Fitting a small helical binder to a family 19 glycoside hydrolase

A protein surface that mixes charged side chains, exposed backbone and greasy patches poses an awkward chemical problem. Its polar groups are already comfortable in water, so a binder that covers them has to replace the hydrogen bonds it takes away, while also matching the shape of the nonpolar parts. The surface here belongs to a family 19 glycoside hydrolase from Gammaproteobacteria.

The target sequence: MSIELTSEQLAEIMPKAKSENIDFYLPAINSQLSNFAIDTPLRVAHYIAQIAHESGSFRYKVENLNYSANALRAVFSKYFPDDDSADAHARQPEKIANVVYANRMGNGDTASGEGWQYRGRGLIQLTGKENYEKCGLSLGLDLIAQPELLEDDPDAAVGAACWYWDSRQLNEYADEDDIKAITRRINGGYNGLDDRQAYLERAKQVLNIN

The starting design, a 63-residue minibinder with three helices: MSDEEFEIIYRAMRNFTRDGPPSAEDDAFFDRLESMHETGTASPEELQKLFNDFLDFQDKKEQ

Folding the sequences together gives this model.
Amino acid sequence: MSIELTSEQLAEIMPKAKSENIDFYLPAINSQLSNFAIDTPLRVAHYIAQIAHESGSFRYKVENLNYSANALRAVFSKYFPDDDSADAHARQPEKIANVVYANRMGNGDTASGEGWQYRGRGLIQLTGKENYEKCGLSLGLDLIAQPELLEDDPDAAVGAACWYWDSRQLNEYADEDDIKAITRRINGGYNGLDDRQAYLERAKQVLNIN
Amino acid sequence: MSDEEFEIIYRAMRNFTRDGPPSAEDDAFFDRLESMHETGTASPEELQKLFNDFLDFQDKKEQ
């Protein structure tokens, strides 16, 4: 039996979410989760908890690469080893993306522009040309030609998140109520585990799981 | 490390691991980053080394 969420239920799970962002994704959530067997209260609770954390309660649709010179020097010193290189890129997200993501994840070199073109987008911040291609093939979308669909089209964004979840076989870990295993397979490590746990507990309350 | 530096490093590492389930080596890098953040004891040089080592690991995976 499929699970239908309401906007009030999502707002209880994500109390800081803007209602417009809930409304943007809700129809796609209700229409797509069952296609990936995310169709028990426990599976839905775990799924929502993880995408809520990954997206900042549905706030973040596209990676923000608007870094200061100091941040470029402090974090990306491999690419920006001196003040001149950092100053040349500071507060220029496209230039930063094309350097940092060059020749990785199937992207071309800096000159290709593909680091910017295939930057992190959507509920799970899918990144890299190869990943956009794989996701697109699975969803029946041309994400190479139209990567912005992951940002602008809620059906594409939710579909990609469901595809990501399914490709990591996370339903079986949700059935075991194993948030640690899910977190480790989505992200690596346990970053944000307390936040993910808080989303999960609210989702369980909303879905009457105990 | 500052919360801003942590978030930048974490987001970058996350986006580099979206190509499949994280390996044991990926997990070890995330565990080190989280420990540095939780304890607050890492120097800027240690944070830079962590991320540069992570990038070097990712480059070897691409070969």

All the structures and binding effects that follow come from computation, not from measurement. Each variant is made from the best design so far, the incumbent, and compared with it. A substitution is carried forward only if it improves the prediction.

With Asp56 to Glu, in the binder's third helix, the predicted complex is about as tight as with the starting design. Asp56 forms a salt bridge with the target's Lys78, while the longer glutamate keeps the charge but finds no lasting partner. The bridge seems to be worth little, as is common for ion pairs exposed to water. Asp56 stays.

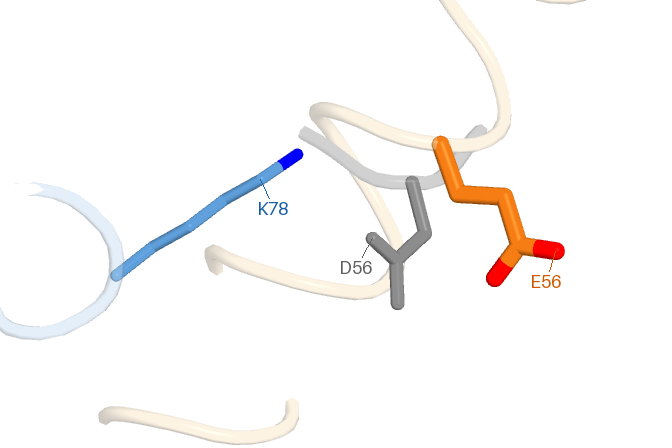
Asp56 to Glu beside the target's Lys78, with the old side chain in gray, the new one in orange and the target in blue. Only one of the repeated predictions is pictured each time, with dashes for its possible hydrogen bonds; the text counts only contacts that most of the models share.

Asp27 to His, in the binder's second helix, is predicted to enhance affinity for the target. The aspartate lies against the target's Arg184, forms a salt bridge with it and hydrogen-bonds to the backbone of Gly189. Histidine gives up the salt bridge, but rests against both Arg184 and Gly188 and bonds to the Gly188 backbone. The binder's Phe30 also gains contact with the target's Asn187. Glycine leaves the backbone accessible, so a flat ring that can both cover it and bond to it plausibly suits this spot better than a small charged group. This variant becomes the incumbent.

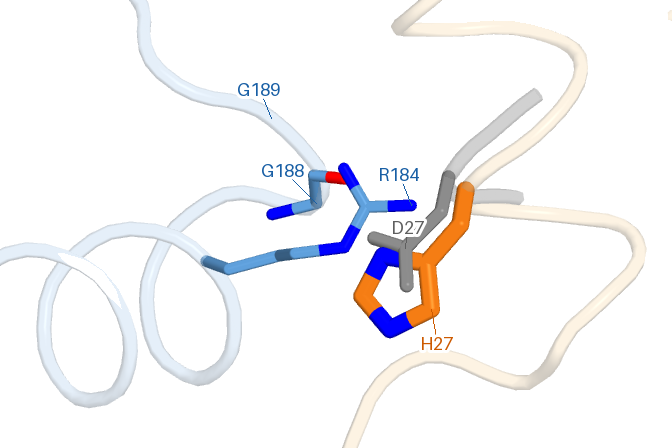
Asp27 to His, with the target's Arg184, Gly188 and Gly189.

Computed affinity is maintained when Glu5, in the binder's first helix, changes to Leu. The glutamate has no stable contact with the target, and leucine only grazes the target's Ala74 and Val75. Elsewhere, the binder's Gln48 picks up packing and a hydrogen bond with the target's Ser77, to no evident benefit. The leucine probably buries too little surface to matter, and it is not kept.

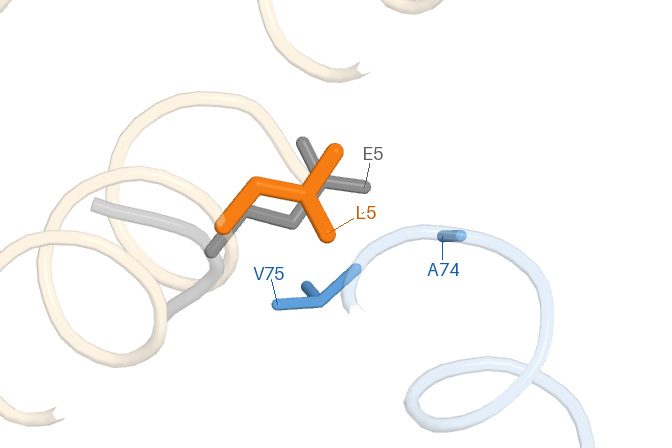
Glu5 to Leu, with the target's Ala74 and Val75.

The binder with Gln48 to Ala, in the third helix, is expected to match the incumbent. Glutamine hydrogen-bonds to the backbone of the target's Arg73 and Ala74, whereas alanine merely brushes Ala74 and Ser77. Those bonds may only just repay the cost of taking a flexible amide out of water. With nothing gained, Gln48 remains.

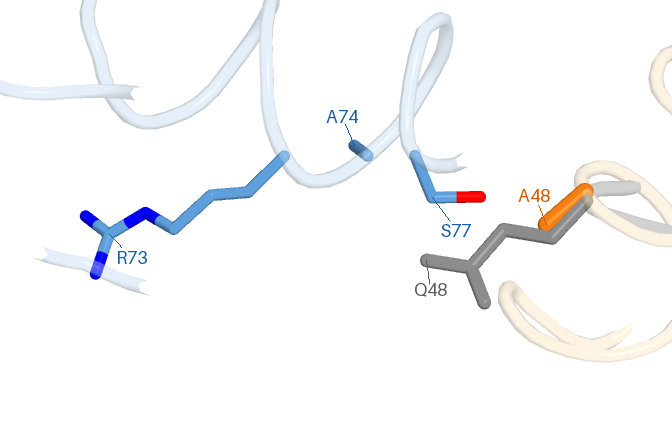
Gln48 to Ala, with the target's Arg73, Ala74 and Ser77.

The prediction for Phe6 to Ala, in the binder's first helix, is an affinity-reducing one. The phenyl ring lies against Asn191 in a target loop, and alanine makes no lasting contact in its place. New packing of the binder's Glu5 on the target's Val75, and of its Phe30 on the target's Gly189, does not compensate. An amide has a flat face that a ring can cover, which may explain the value of a nonpolar side chain beside a polar one. Phe6 is retained.

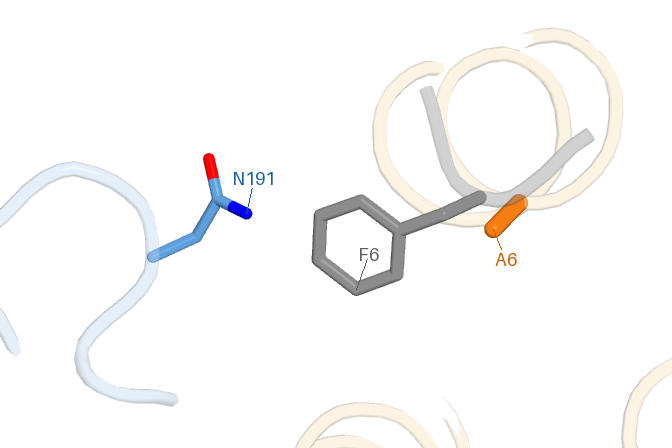
Phe6 to Ala, with the target's Asn191.

Changing Ile8 to Leu, also in the binder's first helix, is predicted to lower binding. Both isomers touch the target's Tyr67 and Val75, so the local contacts do not explain the loss. Isoleucine's branching may fit the patch more closely. The variant also brings the binder's Glu62 near the target's Glu130, a possible source of repulsion. The incumbent stands.

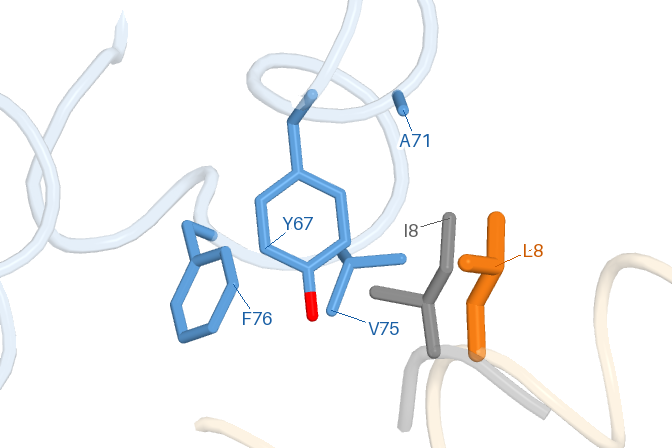
Ile8 to Leu, with the target's Tyr67, Ala71, Val75 and Phe76.

With Asp59 to Met, in the binder's third helix, the modelled complex is likely no tighter or looser than the incumbent's. Aspartate forms salt bridges with the target's Lys78 and Arg104, while methionine only skims Asn103 and Arg104. As at position 56, charge pairing along this helix appears dispensable. The substitution is set aside.

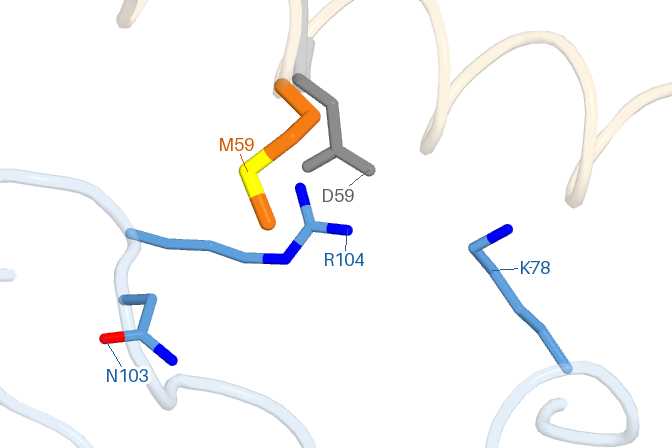
Asp59 to Met, with the target's Lys78, Asn103 and Arg104.

Leu55 to Val, one turn earlier in the same helix, is predicted to preserve affinity. Leucine reaches the target's Lys78, Tyr79 and Arg104, but the shorter valine reaches only Lys78. The binder also loses the packing of its Phe51 on the target's Val75 and the salt bridge from its Asp59 to Lys78, while its Arg14 gains contact with the target's Asn187. That so much can shift without a net cost suggests a forgiving part of the interface. Leu55 stays.

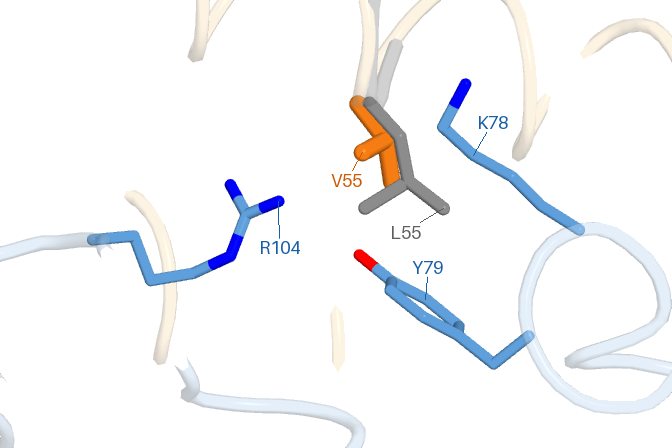
Leu55 to Val, with the target's Lys78, Tyr79 and Arg104.

Computed affinity falls sharply when Tyr10, in the binder's first helix, changes to Thr. Tyrosine lies against the target's Asn187 and Asn191 and hydrogen-bonds to Asn187. With threonine, the binder cannot be placed reliably on the target, so there are no new contacts to interpret. Threonine keeps a hydroxyl, but presumably lacks the reach and the broad surface that the ring supplies. Tyr10 is kept.

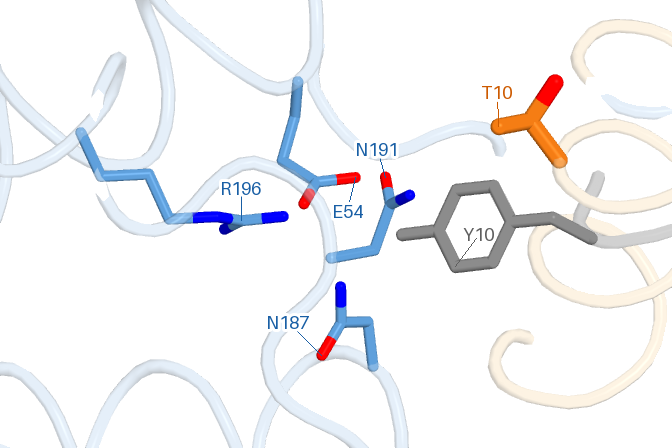
Tyr10 to Thr, laid onto the incumbent's pose, with the target's Glu54, Asn187, Asn191 and Arg196.

The binder with Phe6 to His is expected to underperform the incumbent by a wide margin. Where phenylalanine covers the target's Asn191, histidine leaves the whole binding arrangement uncertain. Together with the alanine result, this suggests that the position needs a side chain both large and nonpolar, although the contacts do not say why histidine fares worse than alanine. The variant is dropped.

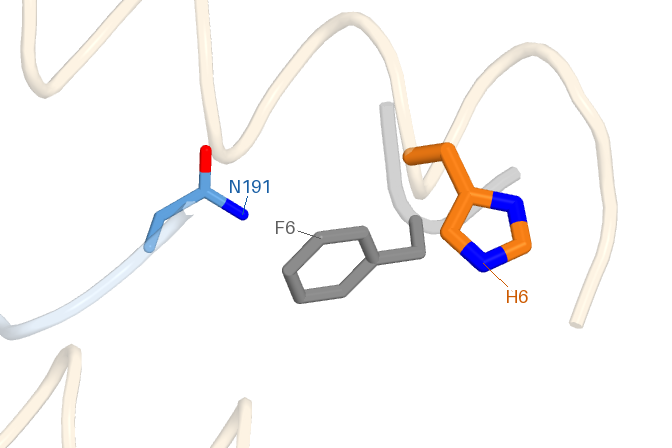
Phe6 to His, laid onto the incumbent's pose, with the target's Asn191.

With Gln48 to Phe in the binder, the predicted complex is looser than the incumbent's. The ring trades glutamine's bonds to the target backbone for packing on the target's Ala74 and Val75. The binder's Asn52 gains a hydrogen bond to the backbone of the target's Lys78, but its Phe30 loses contact with the target's Asn187, and its Glu62 loses a bond to the backbone of the target's Met105. Since alanine also removes glutamine's bonds and is tolerated, the likelier problem is bulk that shifts how the binder sits. Gln48 again remains.

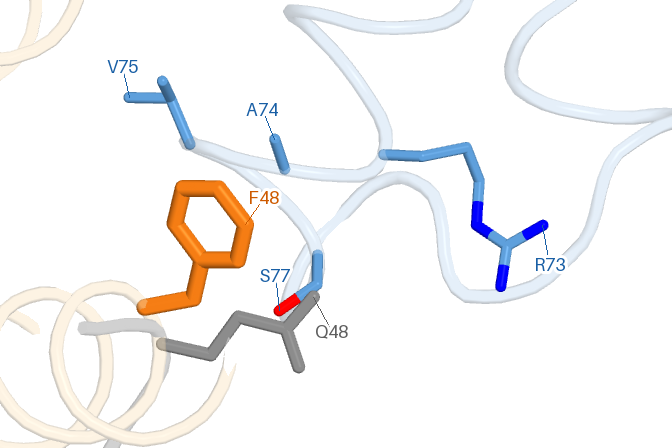
Gln48 to Phe, with the target's Arg73, Ala74, Val75 and Ser77.

Ile8 to Thr in the binder is predicted to reduce affinity. Threonine still touches the target's Tyr67 but no longer reaches Val75. It branches as isoleucine does, yet is smaller and brings a hydroxyl to a largely nonpolar patch. Read alongside the leucine variant, this implies that both the shape and the greasy bulk of isoleucine matter. Ile8 is retained.

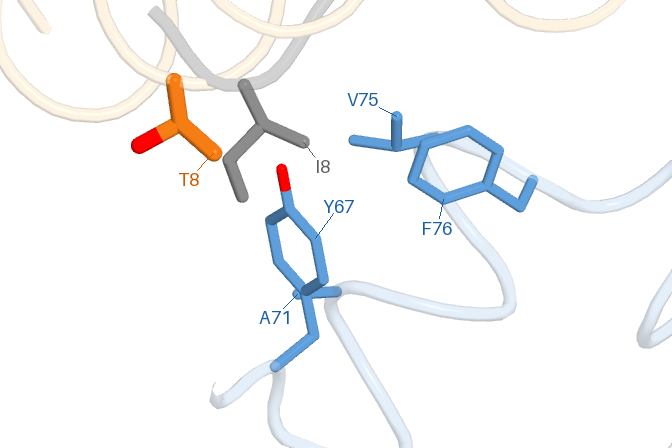
Ile8 to Thr, with the target's Tyr67, Ala71, Val75 and Phe76.

Computed affinity holds steady when the binder's neighboring Ile9 changes to Val. Either side chain rests against the target's Val75, so the extra carbon of isoleucine apparently adds little here. The incumbent is unchanged.

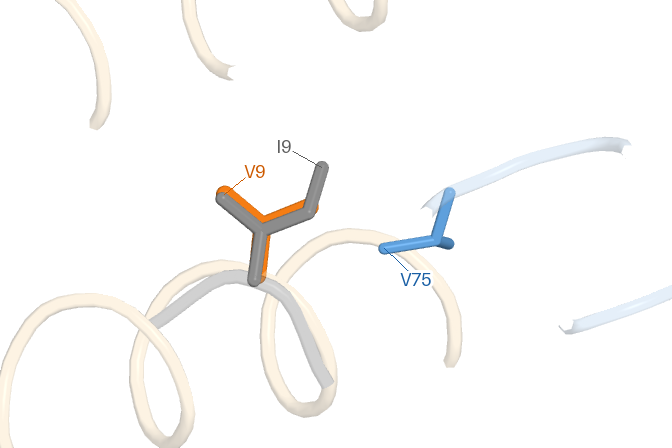
Ile9 to Val, with the target's Val75.

The binder with Asp31 to Tyr, in the second helix, is expected to bind less well than the incumbent. Aspartate forms a salt bridge with the target's Arg184, and tyrosine finds no steady partner. The binder's Glu34 also stops packing against the target's Tyr190. New contacts from the binder's Glu7 and Tyr10, to the target's Asn191 and Gly189 respectively, do not make up the difference. This ion pair may matter more than those on the third helix, perhaps because position 27 no longer offers Arg184 a negative charge, though tyrosine's bulk could also be responsible. Asp31 stays.

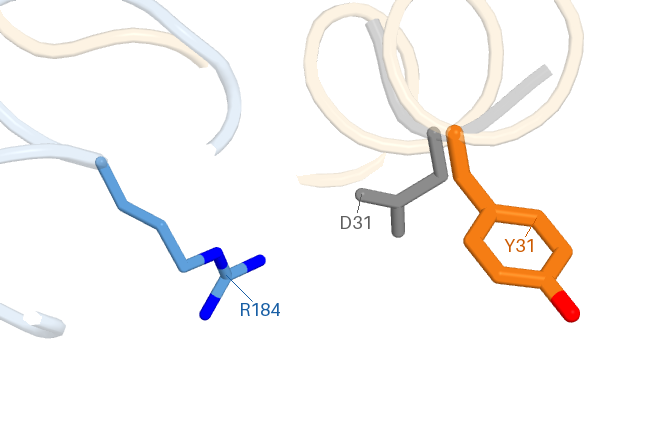
Asp31 to Tyr, with the target's Arg184.

Tyr10 to Phe in the binder comes out as affinity-reducing in the prediction. The ring still lies against the target's Asn187 and Asn191, but the hydrogen bond to Asn187 is gone. Only the hydroxyl has been removed, which points to its bonding as a real contribution. Since neither phenylalanine nor threonine can stand in, the position seems to need a hydroxyl held at the end of a ring, and the tyrosine is kept.

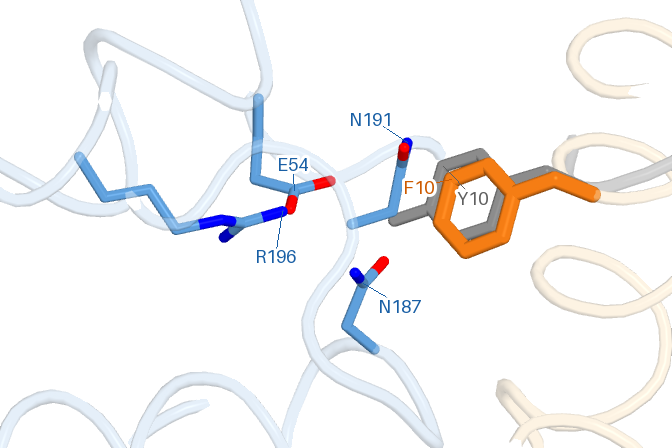
Tyr10 to Phe, with the target's Glu54, Asn187, Asn191 and Arg196.

Changing Arg14 to Thr, in the binder's first helix, is predicted to leave binding intact. A salt bridge with the target's Glu54 gives way to packing on Asn187, and the binder's Tyr10 gains hydrogen bonds to the target backbone at Gly189, Tyr190 and Asn191. The gains may simply balance the loss. The substitution is not carried forward.

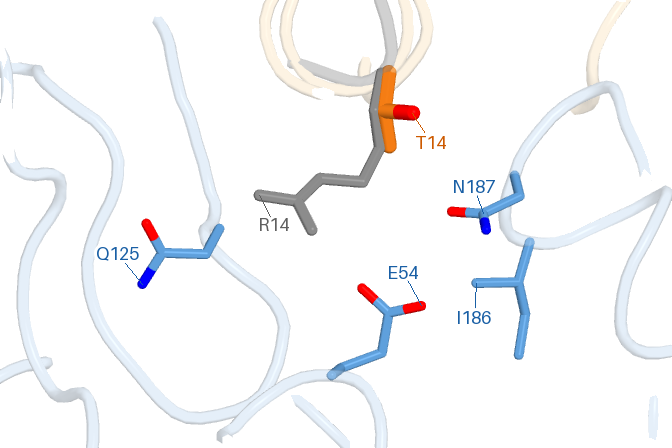
Arg14 to Thr, with the target's Glu54, Gln125, Ile186 and Asn187.

With Arg18 to Leu, in the loop after the binder's first helix, the modelled complex is about as tight as the incumbent's. Arginine pairs with the target's Glu54, bonds to the backbone of Ile124 and Ile186, and both bonds to and leans on Tyr164. Leucine instead settles against the target's Leu126, Thr127 and Tyr164, with its backbone bonded to Arg168. The binder's Tyr10 gains contacts with the target's Gly189 and Tyr190, while its Phe30 leaves the target's Asn187. Burying a charge is costly, which may be why nonpolar packing can equal such an elaborate polar network. Arg18 remains.

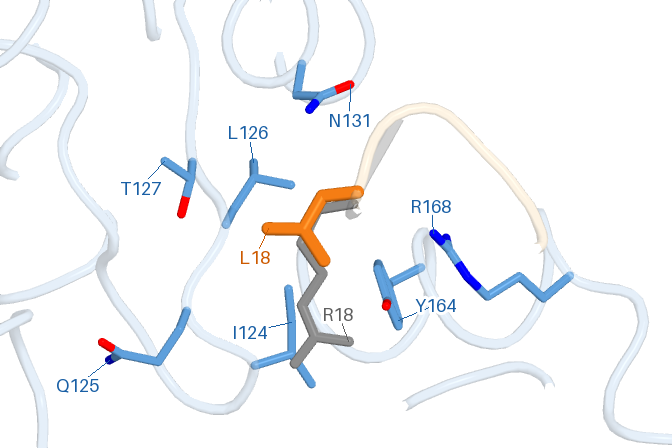
Arg18 to Leu, with the target's Ile124, Gln125, Leu126, Thr127, Asn131, Tyr164 and Arg168.

Gly20 to Ala, in the same binder loop, is predicted to enhance affinity. The glycine backbone hydrogen-bonds to the target's Arg168, whereas alanine makes only glancing contact with Ser167 and Arg168, so the local contacts do not explain the gain. Further away, the binder's Glu5 now lies against the target's Ala74 and Val75, and its Glu7 bonds to the target's Asn191. The binder's Asn15 lets go of the target's Glu63, and its Arg18 leaves the target's Glu54 and Ile124. Alanine allows fewer backbone shapes than glycine, so it may steady the loop and reseat the first helix. This variant becomes the incumbent.

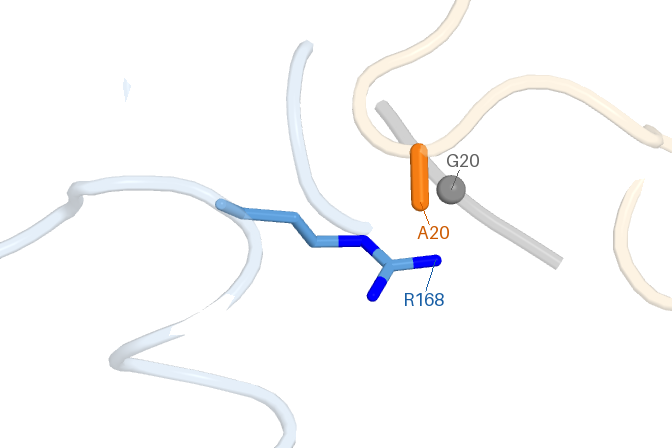
Gly20 to Ala, with the target's Arg168.

The best design overall therefore carries Asp27 to His and Gly20 to Ala. It is predicted to bind far better than the starting design, and its interface is modelled with confidence.

Its sequence: MSDEEFEIIYRAMRNFTRDAPPSAEDHAFFDRLESMHETGTASPEELQKLFNDFLDFQDKKEQ

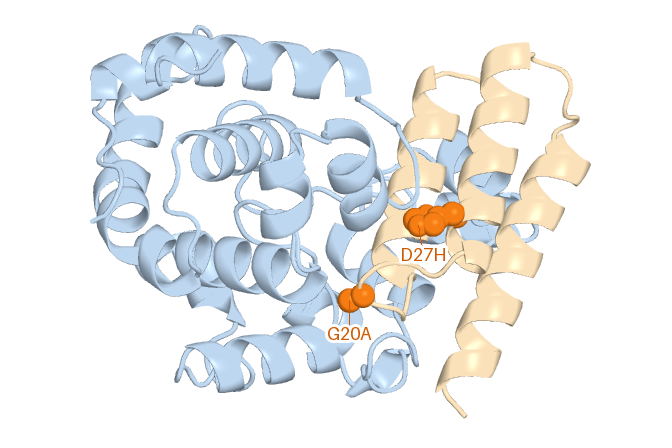
The final complex, with the target in pale blue, the binder in pale orange and the side chains introduced by Asp27 to His and Gly20 to Ala as orange spheres.

The predictions favor, above all, a binder that fits the target's stretch from Arg184 to Asn191. On the binder, that means a large nonpolar ring at position 6, tyrosine with its hydroxyl at 10, histidine rather than aspartate at 27, and an acidic side chain at 31 to meet the target's Arg184. They also favor isoleucine at binder position 8, against the target's Tyr67 and Val75, and alanine over glycine at loop position 20. The binder's Asn15, Phe16, Pro22 and Glu34 are among the other residues touching the target, but they are never varied, so their importance is untested.

Binder positions 5, 9, 14, 18, 55, 56 and 59 each accept the substitution tried, even where it removes a salt bridge, and position 48 accepts a smaller side chain. The changes to avoid, according to the predictions, are a small or polar residue at 6, loss of either ring or hydroxyl at 10, a reshaped or more polar side chain at 8, and a bulky aromatic at 31 or 48.